Minibinder variants against a polymerase beta nucleotidyltransferase domain

This site asks a binder to cover exposed leucine and phenylalanine side chains while also satisfying the aspartates around them, which are costly to take out of water without a polar partner. A lysine sits among these acids, so the charge is not uniform. The target is a polymerase beta nucleotidyltransferase domain-containing protein from Pseudomonadota, and the binder is a 63-residue minibinder that meets it with two helices.

Target sequence: MKKLHLSESEKKIVEHILQKHIPQRVVWAFGSRVHGNVKPYSDLDLAILGDTPLNLAEHADLADDFSESDLPFKVDLVDWNQIDDGFQQIIRENHLILQEKTKAKNDHNQPQ

Starting binder: SEELREAESAFERYMRRYRRKSARLIFHPELYGEEYAAARLRGLNRTLAQAERELEEARRAAQ

Predicted complex (target, then binder):
Amino acid sequence: MKKLHLSESEKKIVEHILQKHIPQRVVWAFGSRVHGNVKPYSDLDLAILGDTPLNLAEHADLADDFSESDLPFKVDLVDWNQIDDGFQQIIRENHLILQEKTKAKNDHNQPQ
Amino acid sequence: SEELREAESAFERYMRRYRRKSARLIFHPELYGEEYAAARLRGLNRTLAQAERELEEARRAAQ
């Protein structure tokens, strides 16, 4: 099984920042911290899913919180709606879910 | 206007990160893998284009 190469404390920082700024978004981790060959300062690559891209202010504020955090690495934010189909396929094939969609009253709706 | 100033600030912060990240992808693709670096760079440029459109829209709205 794939493992996300983050310490427990690092993961808590990431989760806190994501919940603060984009709590409704599915977020996938991908890249070197998912498929191995990780160095301590390797970027954490995050794909932000959803129907629309983050607007300029949302993106900047989220990125600033990561930059100002105690994380010893940079967080690279990729908007799912702004990458081509080939790159989407790369991420689909090798990712881990870091933040799931909030399950609200829609749990009782029939999927597909 | 306040909305324009916010958009300009957000754009400057995005541009600072864009310059740093694009340089690493262009000059050090081996740290990421060539396929990943090329694809990520295409995405960065698409995001830049959206950021430029949002800033332009904010400028028009302030006139």

Nothing here is measured in a lab: every structure is predicted, and each effect is judged from the computed interface. All mutations are in the binder, and each mutant is built on and compared with the running best, initially the starting design.

R13W replaces a helix 1 arginine that lies against target A60 and D64 and forms salt bridges with D61 and D64. Predicted affinity falls sharply. The mutant has no reliable pose, but a bulky, neutral indole is presumably a poor partner for these aspartates.

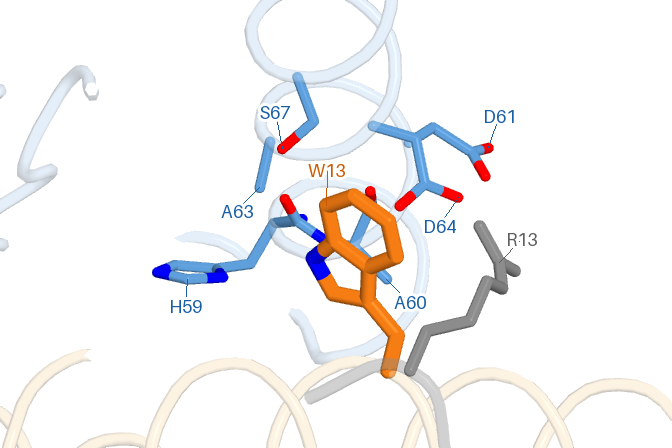
R13W overlaid on the earlier pose near target A60, D61 and D64, with the old side chain gray, the new one orange and target residues blue. Only one of the repeated predictions is pictured each time, with dashes for its possible hydrogen bonds; the text counts only contacts that most of the models share.

E54L changes a helix 2 glutamate that touches target N55 and L56 and hydrogen-bonds to the L56 backbone. It is predicted to be strongly deleterious, and the binder's placement becomes uncertain. Leucine cannot accept a backbone hydrogen bond, which may outweigh any added hydrophobic contact.

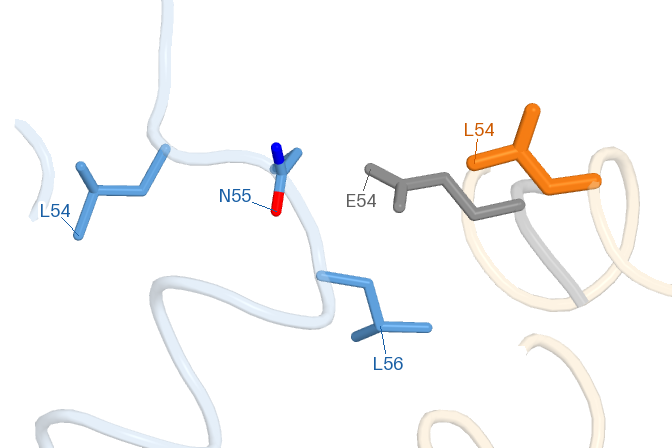
E54L beside target L54, N55 and L56.

Y36E exchanges a helix 2 tyrosine resting on target F30 and F87 for glutamate. Predicted binding is greatly improved, and this mutant becomes the running best. E36 retains only the contact with target F87, while binder R40 now packs against target F30. Binder R17 gains packing with target D64 and a hydrogen bond to S67, and binder K21 loses its salt bridge to target D43. Removing the ring may let R40 settle against the aromatic patch.

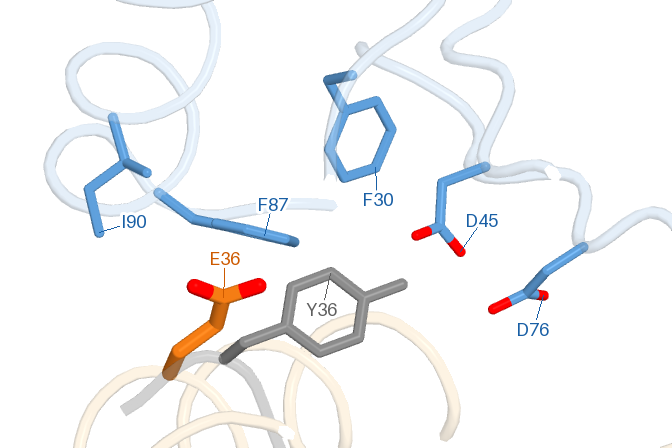
Y36E with target F30, D45, D76 and F87.

K21L removes a helix 1 lysine that lies against target D76 and pairs with its charge. The mutant is a far poorer predicted binder, with no dependable pose. Either the lost charge or a greasy side chain beside the aspartate could be responsible.

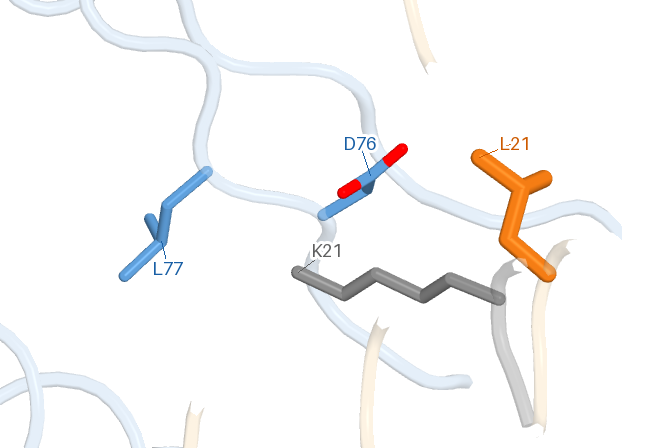
K21L overlaid on the earlier pose, with target D76 and L77.

Y14F takes the hydroxyl off a helix 1 ring that contacts target H59. It is predicted to be beneficial and is carried forward with Y36E. F14 touches target L56 as well as H59, suggesting that a less polar ring suits the edge of this hydrophobic patch.

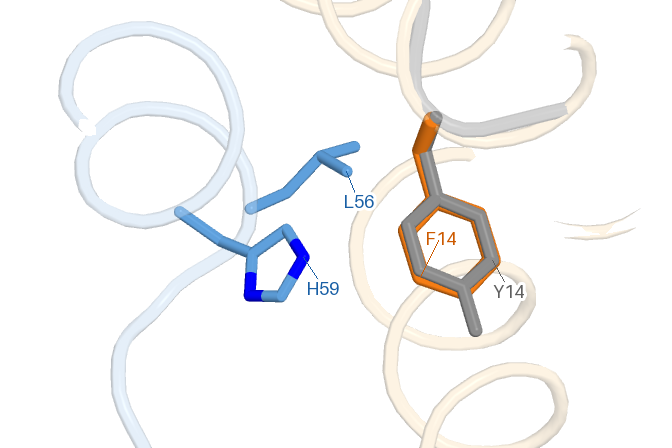
Y14F next to target L56 and H59.

K21N/E36Y replaces the lysine paired with target D76 and reverts the glutamate on target F87. Predicted binding is much reduced. N21 makes no lasting contact, while Y36 returns to target F30 and hydrogen-bonds to D45. Binder R40 loses its salt bridge to target D45, and binder R24 its bridge to target D43. Tyrosine may compete with R40, although the two mutations are not separated here.

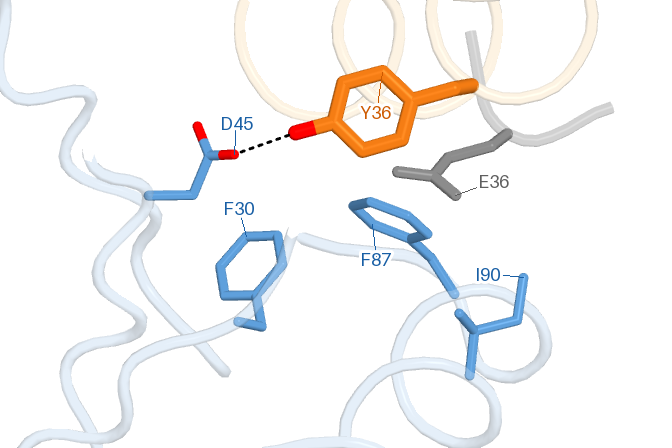
E36Y among target F30, D45, F87 and I90.

R40K alters the helix 2 arginine that lies on target F30 and F87 and bridges D45 and D76. It is predicted to destabilize the complex severely. Lysine keeps the same partners, so the contacts do not explain the result. Arginine's flat guanidinium may stack and hydrogen-bond better than an amine.

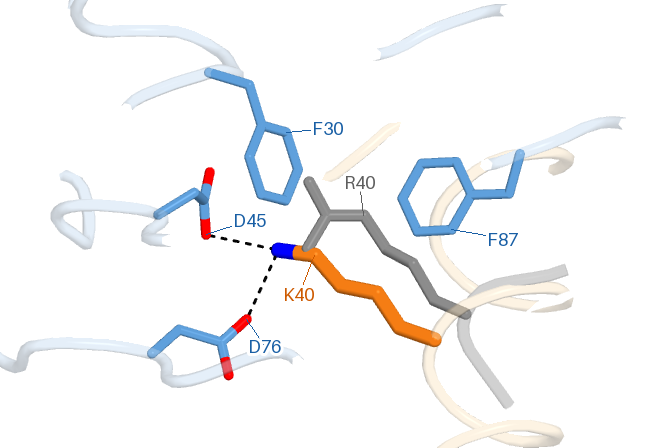
R40K with target F30, D45, D76 and F87.

R40A cuts the same arginine back to a methyl group. Predicted affinity falls steeply, and no trustworthy pose emerges. Alanine probably leaves both the target's rings and its acids without a partner.

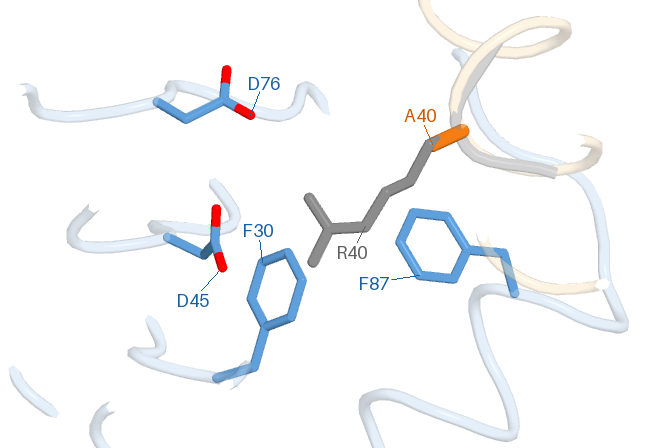
R40A overlaid on the earlier pose, facing target F30, D45, D76 and F87.

F11L swaps a helix 1 phenylalanine that touches target L56 for a smaller hydrophobe. The mutation is predicted to be highly deleterious. The binder cannot be placed with confidence; perhaps leucine lacks the reach and broad face needed to cover L56.

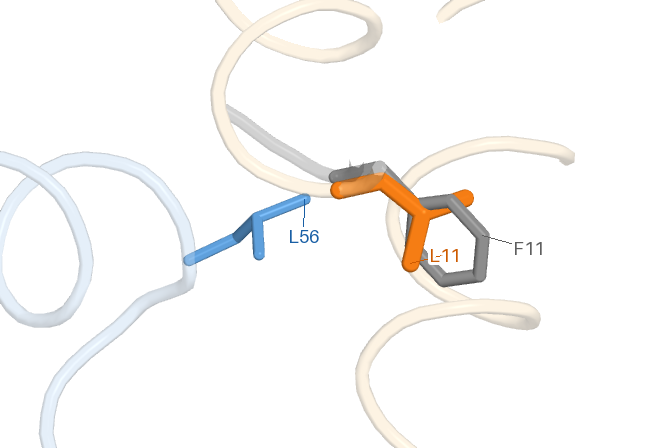
F11L overlaid on the earlier pose beside target L56.

R46K/Q50Y changes two helix 2 residues. R46 touches target Q82 and hydrogen-bonds to its backbone, while Q50 rests on target P53 and hydrogen-bonds to Q82 and the L54 backbone. This is a much poorer predicted binder. K46 and Y50 keep the packing but lose the hydrogen bonds, and binder F14 slips off target L56. The missing bonds are a likely cause, though neither mutation can be singled out.

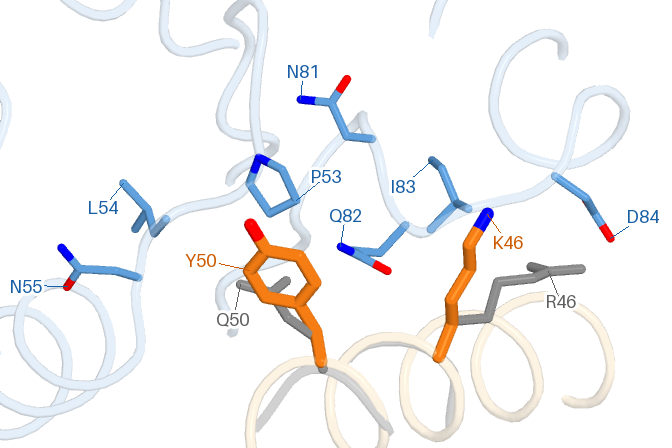
R46K/Q50Y near target P53, L54 and Q82.

A10I/Q50S enlarges a helix 1 alanine that sits against target L56 and shortens the glutamine spanning target P53, L54 and Q82. Predicted binding is sharply reduced, leaving the pose unresolved. Isoleucine might crowd the interface, serine might fall short of the target's loops, or both.

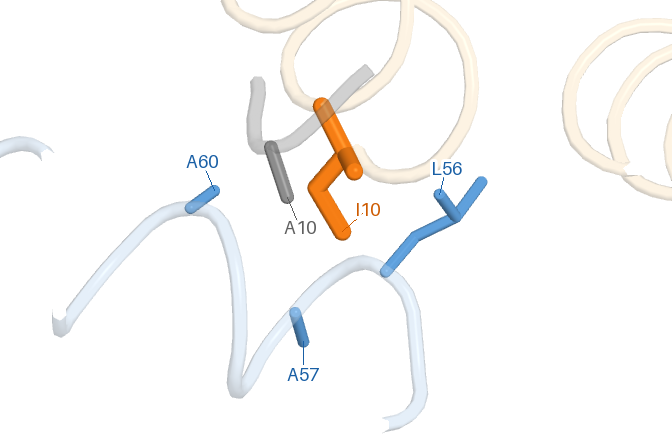
A10I with target L56, A57 and A60.

K21S puts a small polar residue in place of the lysine paired with target D76. It is predicted to be about neutral, and the running best keeps K21. S21 has no persistent target contact, so the salt bridge appears dispensable. The K21L result therefore more likely reflects leucine's bulk or hydrophobicity than the loss of charge.

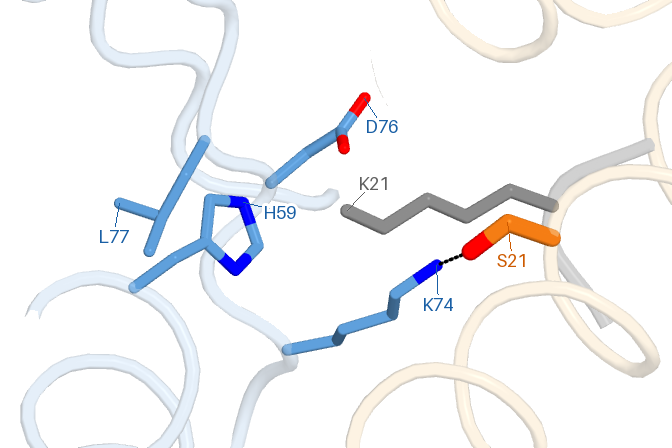
K21S with target H59, K74, D76 and L77.

T47N changes a helix 2 threonine that only grazes target Q82. Predicted affinity falls a long way, and the pose is uncertain. So slight a contact does not account for the effect.

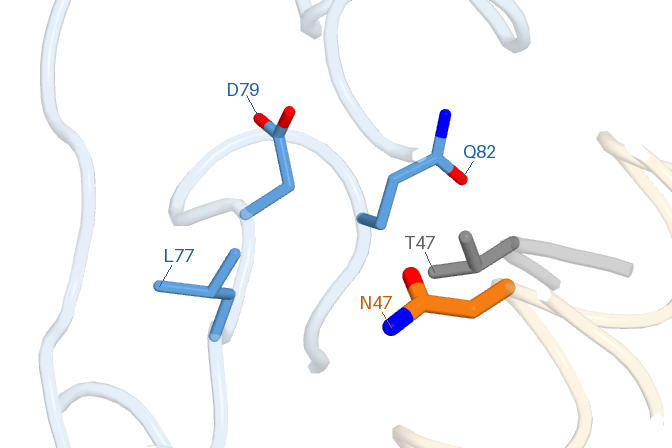
T47N near target L77, D79 and Q82.

R40Y/R42Y replaces the arginine engaging target F30, F87, D45 and D76, along with a helix 2 neighbor paired with target D84. The pair is predicted to destabilize the complex greatly. There is no reliable pose to inspect, but losing positive charge over these aspartates is a plausible cause. The share due to R42Y is unknown.

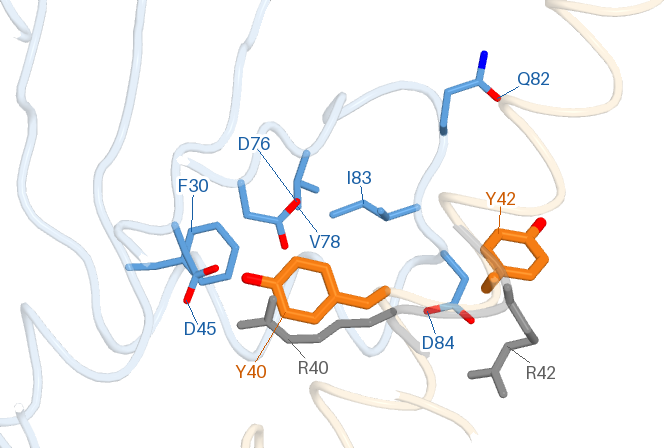
R40Y/R42Y overlaid on the earlier pose, with target F30, D45, D76 and D84.

A10E/R40E introduces acids at the alanine touching target L56 and the arginine bridging target D45 and D76. It is predicted to be strongly deleterious and gives no convincing placement. E40 would be expected to repel the aspartates, and E10 may bury a charge against leucine.

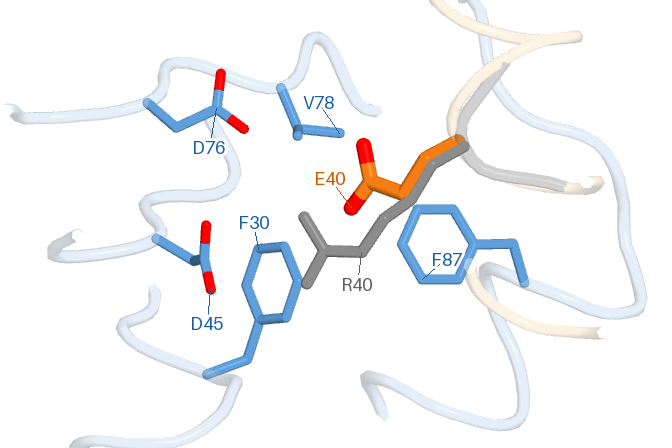
R40E overlaid on the earlier pose, near target F30, D45, D76 and F87.

F27N/L48K makes a hydrophobic residue on each helix polar; neither is in steady contact with the target. The mutant is a far poorer predicted binder. The new residues also stay off the target, and binder R17 loses its hydrogen bond to target S67. That explains little, and the cause may lie in the binder's own fold.

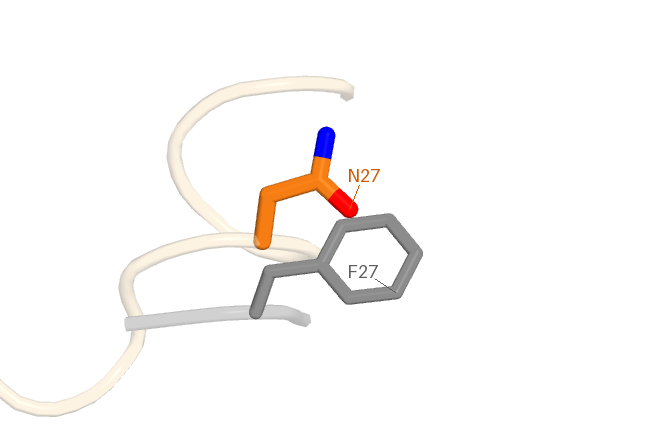
F27N, with no target residue close enough to be drawn.

R13M substitutes a flexible, neutral chain for the arginine paired with target D61 and D64. Predicted binding is greatly reduced, without a dependable pose. Since methionine and tryptophan fare alike, lost charge seems a better explanation than bulk alone.

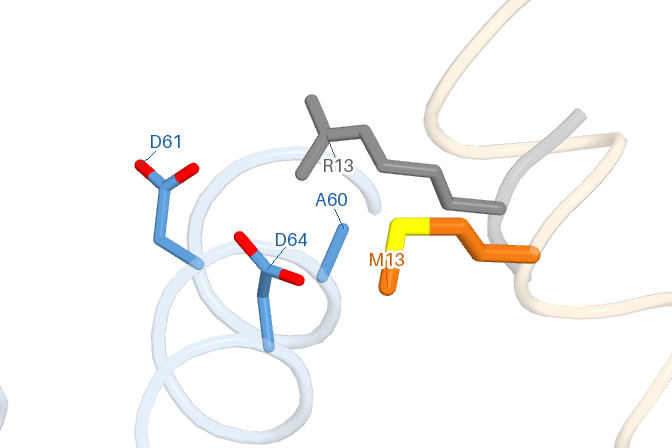
R13M beside target A60, D61 and D64.

R17Y/R20E changes two helix 1 arginines. R17 touches target A63, pairs with D64 and hydrogen-bonds to S67, while R20 lies against the like charge of target K74. Predicted affinity rises substantially, and both mutations join the running best. Y17 packs against target H59, A63 and L77 and hydrogen-bonds to the L77 backbone. E20 forms a salt bridge with target K74, and binder R46 gains one with target D84. Turning repulsion into attraction and anchoring a ring at the target's strand could both help, but neither mutation is tested alone.

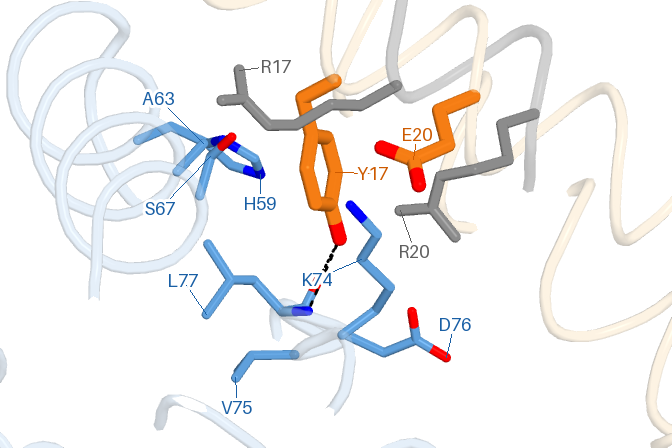
R17Y/R20E with target H59, A63, K74 and L77.

The best design overall carries Y14F/R17Y/R20E/Y36E. It is a far better predicted binder than the start, and its interface is modelled with confidence.

Final binder: SEELREAESAFERFMRYYREKSARLIFHPELYGEEEAAARLRGLNRTLAQAERELEEARRAAQ

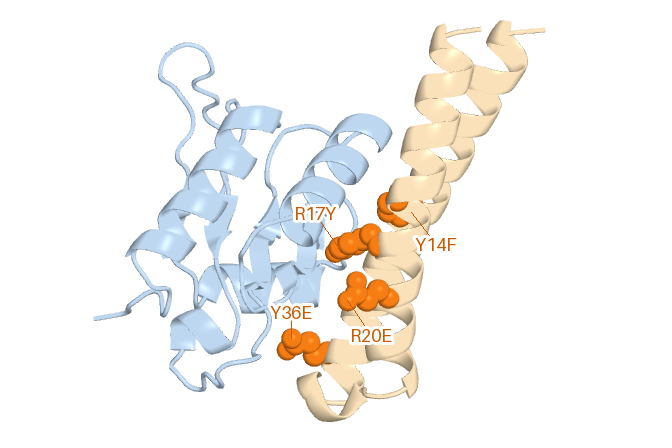
The whole final complex, with the target pale blue, the binder pale orange and side chains that differ from the start as orange spheres.

The predictions favor a binder that matches this target's charges locally. Binder position 40 calls for arginine, which meets target D45 and D76 while lying on F30 and F87; even lysine is a poor substitute. Position 13 favors arginine facing target D61 and D64. Glutamate is preferred over tyrosine at binder position 36, and glutamate at 20, opposite target K74, is favored together with tyrosine at 17.

Around target L56, the predictions favor phenylalanine at binder positions 11 and 14, with the small A10 retained alongside. They also favor polar side chains that reach the target's backbone: E54 and, on the evidence of double mutants only, R46 and Q50. Binder position 21 accepts lysine or serine, but leucine is disfavored. Other changes to avoid are neutral replacements for binder R13 or R40, asparagine in place of T47, and making F27 and L48 polar together, even though those two make no steady contact with the target.